# Side-chain changes in a nanobody against an AlpA family regulator

An aspartate near the end of a helix, touched by three consecutive residues of the starting nanobody, marked the site on the target, an AlpA family transcriptional regulator from Enterobacterales. All structures and outcomes below were computed, and none was tested experimentally.

Target sequence: MRELRDDSLVDMKFMVEDAGFTPKFFYSQIKAGKLKPPTKIGRASRWEYCDYKSWKQSYTQSSRTVN

Starting nanobody: EVQLLESGGGEVQPGGSLRLSCAASGFTVSSSVVSWYRQAPGKQREWVSVIFNLGSTFYAESVKGRFTISRDNAKNTLYLQMSSLRAEDTAVYYCAKEKGRDGYDNDLDNFYWGQGTLVTVKP

In silico complex, binder last:
């Protein structure tokens, strides 16, 4: 699935596979206010793709400076 | 072991184009978060572009519309196609692989880095 609409829903597994971080890392990003919290659908946590995409952009731009 | 080897830098006139290459070993480029950074003399290294594991791409505002990040699975190589080059694009360009879960809170370096390739845009 290479093409996602902004309103598509993604889960934790998708974000872990895409960015290479752990679920613990993403929960820390939610707690820090950097990633919007998920919507619960039943027991499942879901994110809108646009919110995850915004997180990727912000995370990349805020990457630590290396000299 | 992870290795990144940049090439393709050189001198170019304003408005010109270059394609940078980053040959990778020790990991698969098409399934990794890989990026380009650059460092001009006397400045901090700054982010240029990134491609995520599943193919989404992002660009610094200063290069949007002029630079294109891409990758080639068969060659295990990351590319940066640069067009409409300007004097402020002069820098050493680095490719980088995000460590992801391999990096930890106490790790000062979340990337594996290449050695860099110099791009000079002449006045």
């Amino acid at each position: 699935m290479r093409e996602l609409r902004d309103d598509s829903l993604v889960d934790m597994k998708f974000m872990v596979e895409d960015a290479g971080f752990t679920p613990k890392f993403f929960y820390s990003q939610i707690k820090a206010g950097k990633l919007k919290p998920p919507t619960k659908i039943g027991r499942a946590s879901r994110w809108e793709y646009c919110d995850y995409k915004s997180w990727k952009q912000s995370y990349t731009q805020s990457s630590r400076t290396v000299n | 072991e992870v290795q990144l080897l940049e090439s393709g830098g050189g001198e170019v006139q304003p408005g010109g184009s270059l394609r940078l290459s980053c040959a990778a070993s020790g990991f698969t480029v098409s399934s990794s978060v890989v990026s380009w950074y650059r460092q001009a003399p006397g400045k901090q290294r700054e982010w240029v572009s990134v491609i995520f594991n599943l193919g989404s791409t992002f660009y610094a505002e200063s290069v949007k519309g002029r630079f294109t990040i891409s990758r080639d699975n068969a060659k295990n190589t990351l590319y940066l196609q640069m067009s409409s080059l300007r004097a402020e694009d002069t820098a050493v360009y680095y490719c980088a692989k995000e460590k992801g879960r391999d990096g930890y809170d106490n790790d000062l370096d979340n990337f594996y880095w290449g050695q860099g390739t110099l791009v000079t845009v002449k006045p």

Numbering is sequential along each chain, and mutations always refer to the binder. Initially, CDR2 met that aspartate, target Asp18, and the helical surface around target Lys56. CDR3 reached target Gly20, Phe21, Tyr59 and Arg64, while the framework lay along the target's C-terminal stretch.

## 1. S56R+L108F

S56R+L108F was predicted to be severely damaging. Binder Ser56 in CDR2 had hydrogen-bonded to target Lys56, whereas Leu108 in CDR3 had no stable contact. The variant could not be placed reliably, perhaps because arginine brought bulk and positive charge beside the lysine.

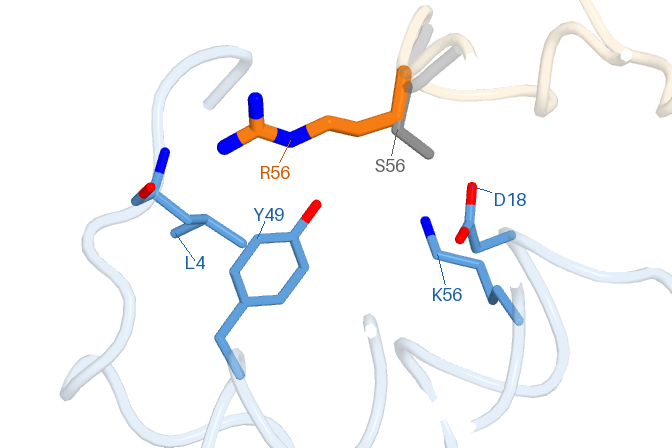
S56R on the earlier pose near target Asp18 and Lys56, with the old side chain gray, the new one orange and target residues blue. Each close-up shows one of several predicted models, with close polar atoms joined by dashes; the discussion ignores those that don't recur across predictions.

## 2. D109E+F111N

Computed binding went down with D109E+F111N. Neither CDR3 position touched the target consistently, before or after. However, binder Gln44 left target Thr65 and binder Glu98 lost its hydrogen bond to target Tyr59, suggesting an indirect effect through loop shape.

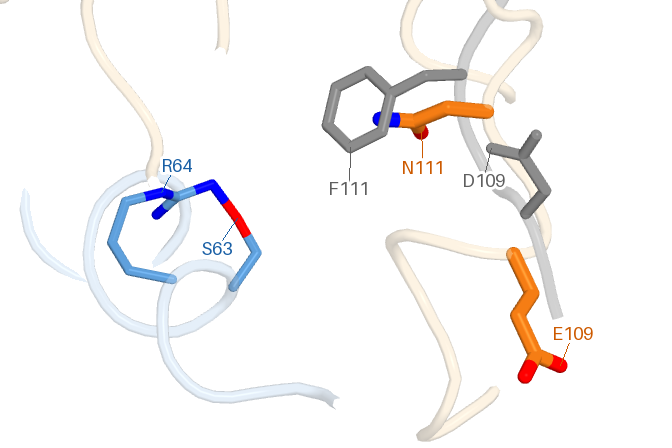
D109E+F111N with target Ser63 and Arg64.

## 3. L108W+D109Q

L108W+D109Q left predicted binding essentially unchanged. In CDR3, tryptophan reached target Ser62 where leucine had lacked a partner, and position 109 remained uninvolved. The added contact brought no net benefit, and the starting design remained the current lead.

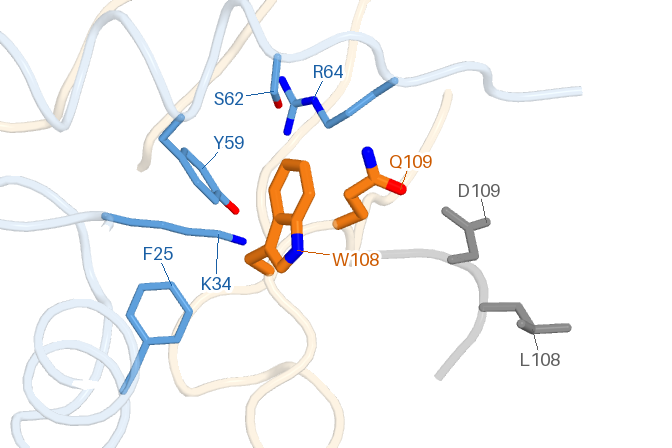
L108W+D109Q near target Tyr59, Ser62 and Arg64, with the old binder overlaid on the new pose.

## 4. S56K+F58Y

With S56K+F58Y, computed binding fell sharply. Binder Ser56 had bonded to target Lys56, and binder Phe58 had rested against target Lys53, Lys56 and Gln57. No dependable pose emerged. Crowding and like-charge repulsion were plausible, as in round 1, although the tyrosine hydroxyl may also have contributed.

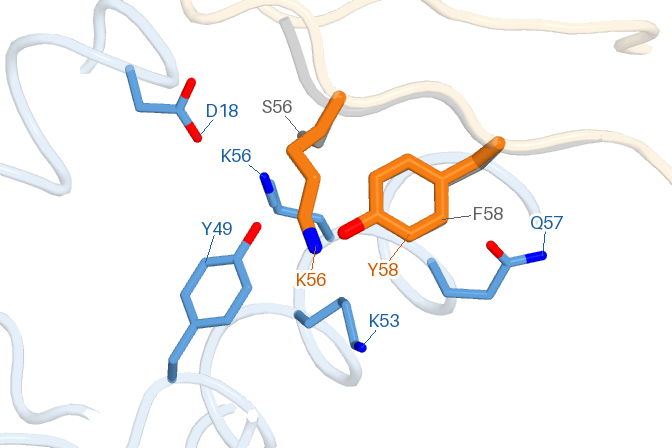
S56K+F58Y on the earlier pose, beside target Lys53, Lys56 and Gln57.

## 5. V33T+N53S

V33T+N53S was predicted to be highly damaging. Val33 in CDR1 had made a nonpolar contact with target Ala19, while Asn53 in CDR2 had hydrogen-bonded to the backbone of target Glu17 and Asp18. The variant's placement was uncertain. Threonine may have been too polar, or serine too short to reach target Glu17.

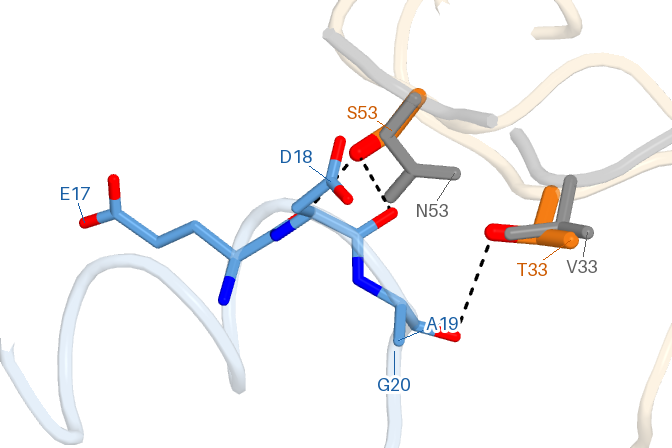
V33T+N53S with target Glu17, Asp18 and Ala19.

## 6. E98V+N106M

Computed binding went up with E98V+N106M, which became the current lead. In CDR3, Val98 gave up the glutamate's contacts with target Phe21 and Tyr59, while Met106 reached target Ser63 and Val66 from a previously unengaged position.

The pose shifted. Framework Tyr37 met target Val66, and framework Arg45 and Trp47 formed backbone hydrogen bonds with target Val66 and Arg64, respectively. This pairing with the target's tail may explain the gain, but neither mutation could be credited alone.

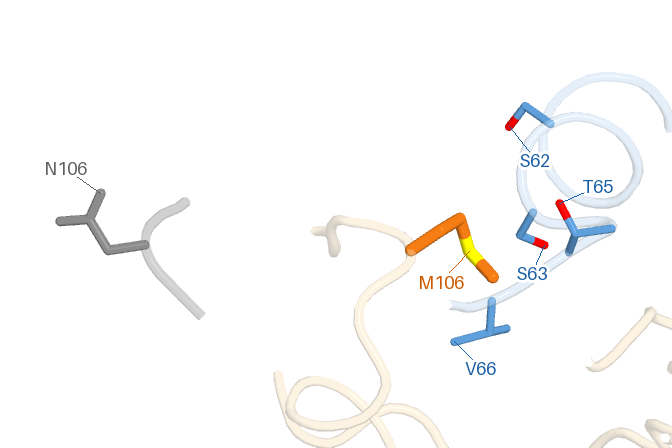
N106M near target Ser63 and Val66, with the old binder overlaid on the new pose.

## 7. D105G+M106N

D105G+M106N was predicted to be advantageous and was carried forward. Binder Asp105 had lacked a stable contact, whereas the glycine backbone hydrogen-bonded to target Ser63. The restored binder Asn106 traded methionine's packing for a backbone bond with target Asn67, and framework Arg45 gained packing against target Val66. Glycine's flexibility may have helped CDR3 follow the tail.

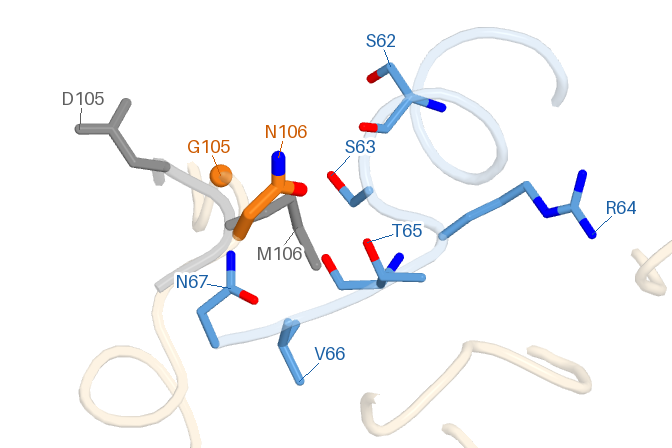
D105G+M106N with target Ser63, Val66 and Asn67.

## 8. G100V+Y104M

G100V+Y104M lowered computed binding. Binder Tyr104 had lain against target Phe21, Tyr59 and Ser63, with a backbone bond to that tyrosine, and methionine kept none of this. Neighbouring CDR3 hydrogen bonds to target Thr22 and Ser63 also disappeared. Binder position 100 only grazed target Phe21 either way, so losing the aromatic ring seemed the likelier cause.

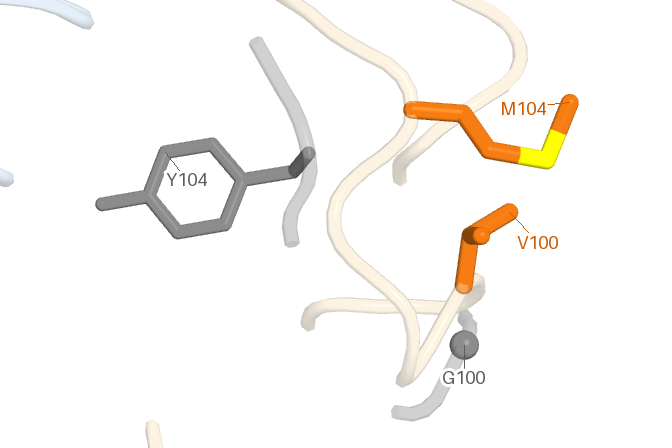
G100V+Y104M, with the old binder overlaid on the new pose and no target residue near enough to draw.

## 9. F58H+N106Y

Predicted binding dropped steeply after F58H+N106Y. Binder Phe58 had covered target Lys53, Lys56 and Gln57, and binder Asn106 had bonded to the target Asn67 backbone. The variant had no reliable pose. Polar histidine may have suited the lysines' hydrocarbon stems poorly, or tyrosine may have disturbed the tail pairing.

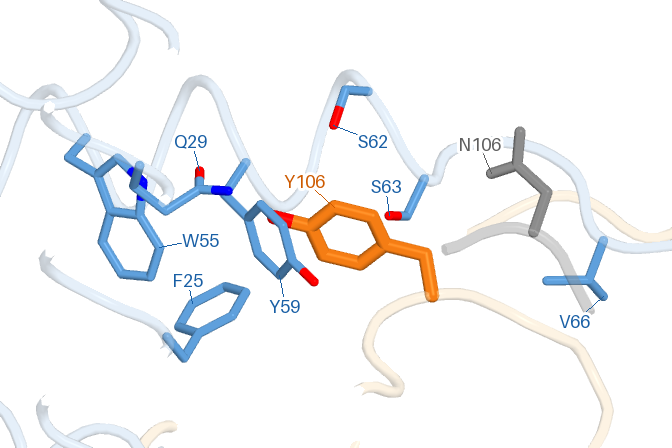
N106Y on the earlier pose, near target Tyr59, Ser62, Ser63 and Val66.

## 10. L54H+Y104Q

L54H+Y104Q was predicted to be strongly damaging. Binder Leu54 had nestled against target Phe14, Glu17 and Asp18, and binder Tyr104 against target Phe21, Tyr59 and Ser63. No convincing complex was obtained, possibly because more polar side chains weakened both hydrophobic patches at once.

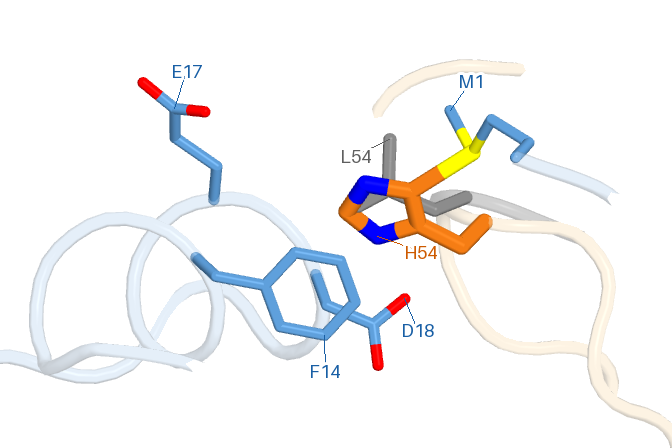
L54H with target Phe14, Glu17 and Asp18.

## 11. Y59R+D107S

Y59R+D107S raised computed binding and became the current lead. The binder's own Tyr59, in CDR2, had only brushed target Gln61, and arginine made no lasting contact. Binder position 107 stayed at the fringe of target Val66 and Asn67. Framework Trp47 gained packing against target Gln61, but the mutated residues' contacts did not explain the improvement.

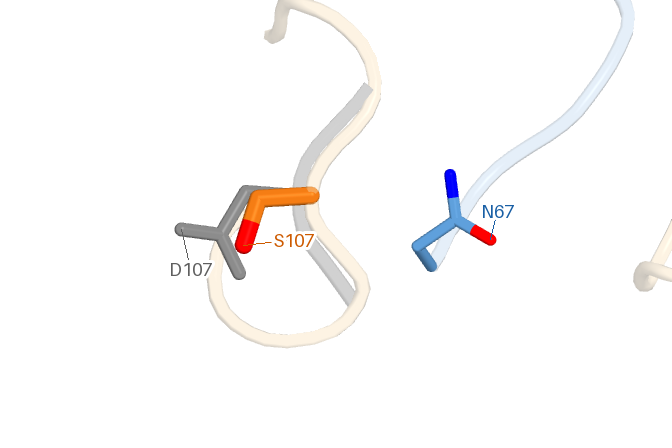
D107S beside target Asn67.

## 12. F52I+F58S

Computed binding went far down with F52I+F58S. Binder Phe52 had bridged two helices through target Asp18, Ala19, Lys56 and Thr60, with binder Phe58 covering the adjoining surface. The variant could not be positioned with confidence, consistent with smaller side chains failing to replace two broad rings.

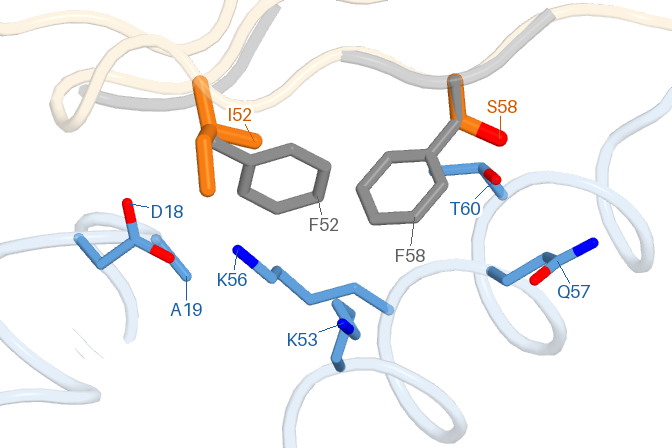
F52I+F58S on the earlier pose, with target Asp18, Ala19, Lys53 and Lys56.

## 13. F52V+S107N

For F52V+S107N, the predicted damage was large. Binder Ser107 had made only glancing contact with the tail, whereas binder Phe52 had been central, and the new pose was unreliable. Valine was probably too short to span the helices, although this round did not isolate it.

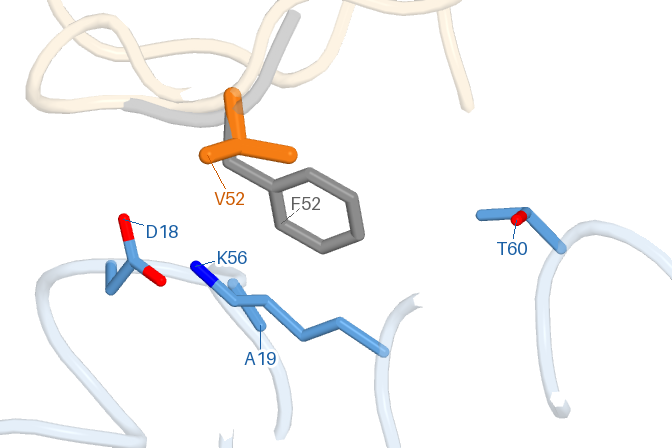
F52V on the earlier pose, among target Asp18, Ala19, Lys56 and Thr60.

## 14. S107I+L108A

S107I+L108A greatly reduced computed binding. Binder Ile107 gained packing against target Ser63 and Val66, and framework Tyr37 bonded to the target Ser63 backbone. However, binder Leu108 had by now been holding target Val66 and Asn67, with a backbone bond to the latter, and alanine scarcely reached the valine. Binder Tyr104 also lost its packing with target Phe21 and its bond to target Tyr59. These losses apparently outweighed the gains.

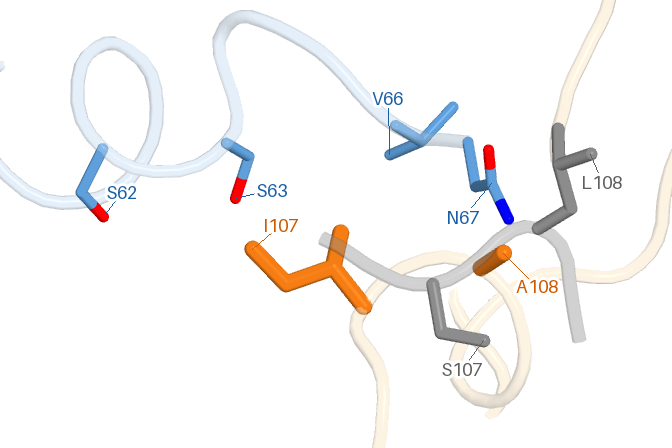
S107I+L108A with target Ser63, Val66 and Asn67.

## 15. S56Y+R101Q

S56Y+R101Q was predicted to be very damaging. Binder Tyr56 exchanged serine's bond to target Lys56 for packing against target Lys53, which binder Phe58 no longer touched. Binder Gln101 kept the backbone bond to target Thr22 and lay against target Phe21 and Thr22, but lost arginine's bond and packing with target Gly20. Either mutation could have been responsible, as each sacrificed a side-chain hydrogen bond.

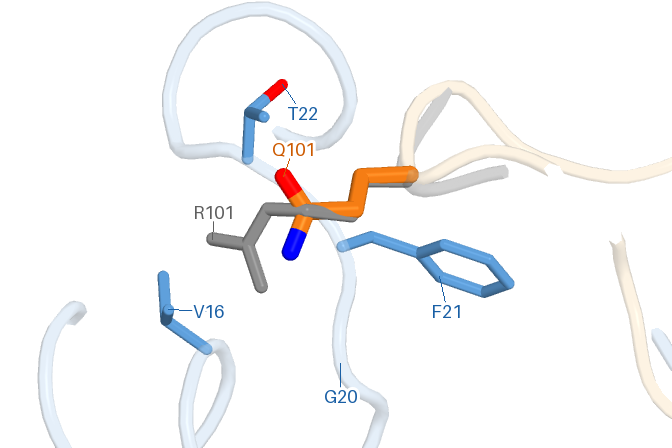
R101Q with target Gly20, Phe21 and Thr22.

## 16. G103R+N106H

A large fall in computed binding followed G103R+N106H. Binder position 103 remained marginal. Binder His106 abandoned asparagine's contacts with target Val66 and Asn67 for target Tyr59, Ser62 and Ser63, hydrogen-bonding to Ser62. Despite some gains elsewhere, binder Phe58 left target Lys53 and binder Arg101 lost its side-chain bond to target Gly20. The rearranged contacts seemed poor substitutes.

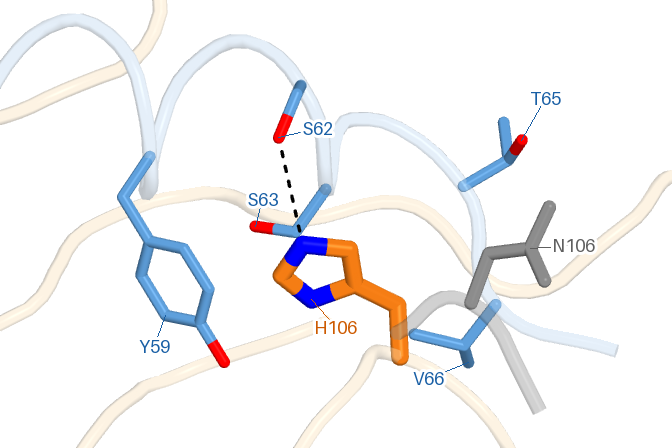
N106H with target Tyr59, Ser62, Ser63 and Val66.

## 17. N53Y+G100V

N53Y+G100V sent predicted binding far down. Binder Asn53 had bonded to the backbone of target Glu17 and Asp18, while binder Gly100 had hardly touched target Phe21. No trustworthy pose resulted. Tyrosine may not have fitted the helix end, or valine may have restricted CDR3.

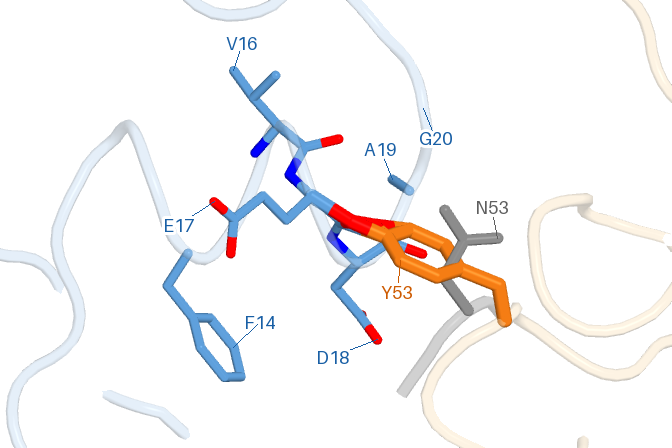
N53Y with target Glu17, Asp18 and Ala19.

## The best design and what the target favors

The design from round 11 ranked highest, with predicted binding far above the start and a confidently modelled interface. It carried Y59R+E98V+D105G+D107S, position 106 having returned to asparagine.

Final sequence: EVQLLESGGGEVQPGGSLRLSCAASGFTVSSSVVSWYRQAPGKQREWVSVIFNLGSTFRAESVKGRFTISRDNAKNTLYLQMSSLRAEDTAVYYCAKVKGRDGYGNSLDNFYWGQGTLVTVKP

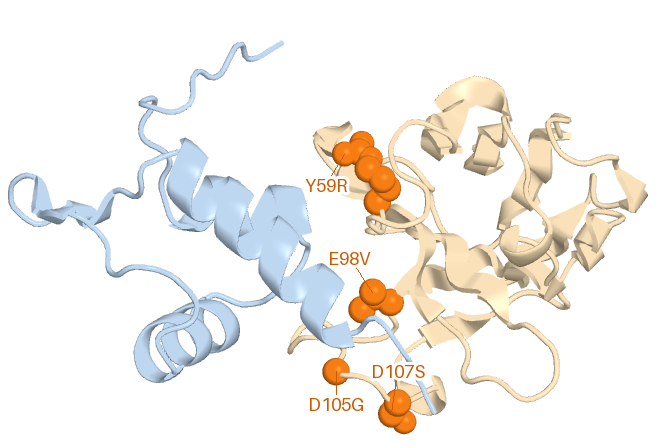
The final complex, with the target pale blue, the binder pale orange and side chains differing from the start as orange spheres.

Because mutations came in pairs, single-position preferences remained inferences. On the target's helices, the predictions favored aromatic rings at binder positions 52 and 58, a hydrophobic leucine at 54, and compact hydrogen-bonding side chains, Asn53 and Ser56. Around the target's Gly20 to Thr22 loop, they favored binder Arg101 and Asp102 for hydrogen bonds and aromatic Tyr104 for packing. Along the target's tail, they favored backbone hydrogen bonds from binder Arg45, Trp47, Gly105, Asn106 and Leu108, with the binder's Tyr37, Leu108 and Trp113 side chains around target Val66.

The predictions disfavored bulky or positive residues at binder position 56, smaller or more polar replacements for the rings at 52, 58 and 104, aromatic residues at 106, and shortening Leu108. New contacts were generally not worth the loss of established ones, unless, as in rounds 6 and 7, backbone pairing with the tail grew as well.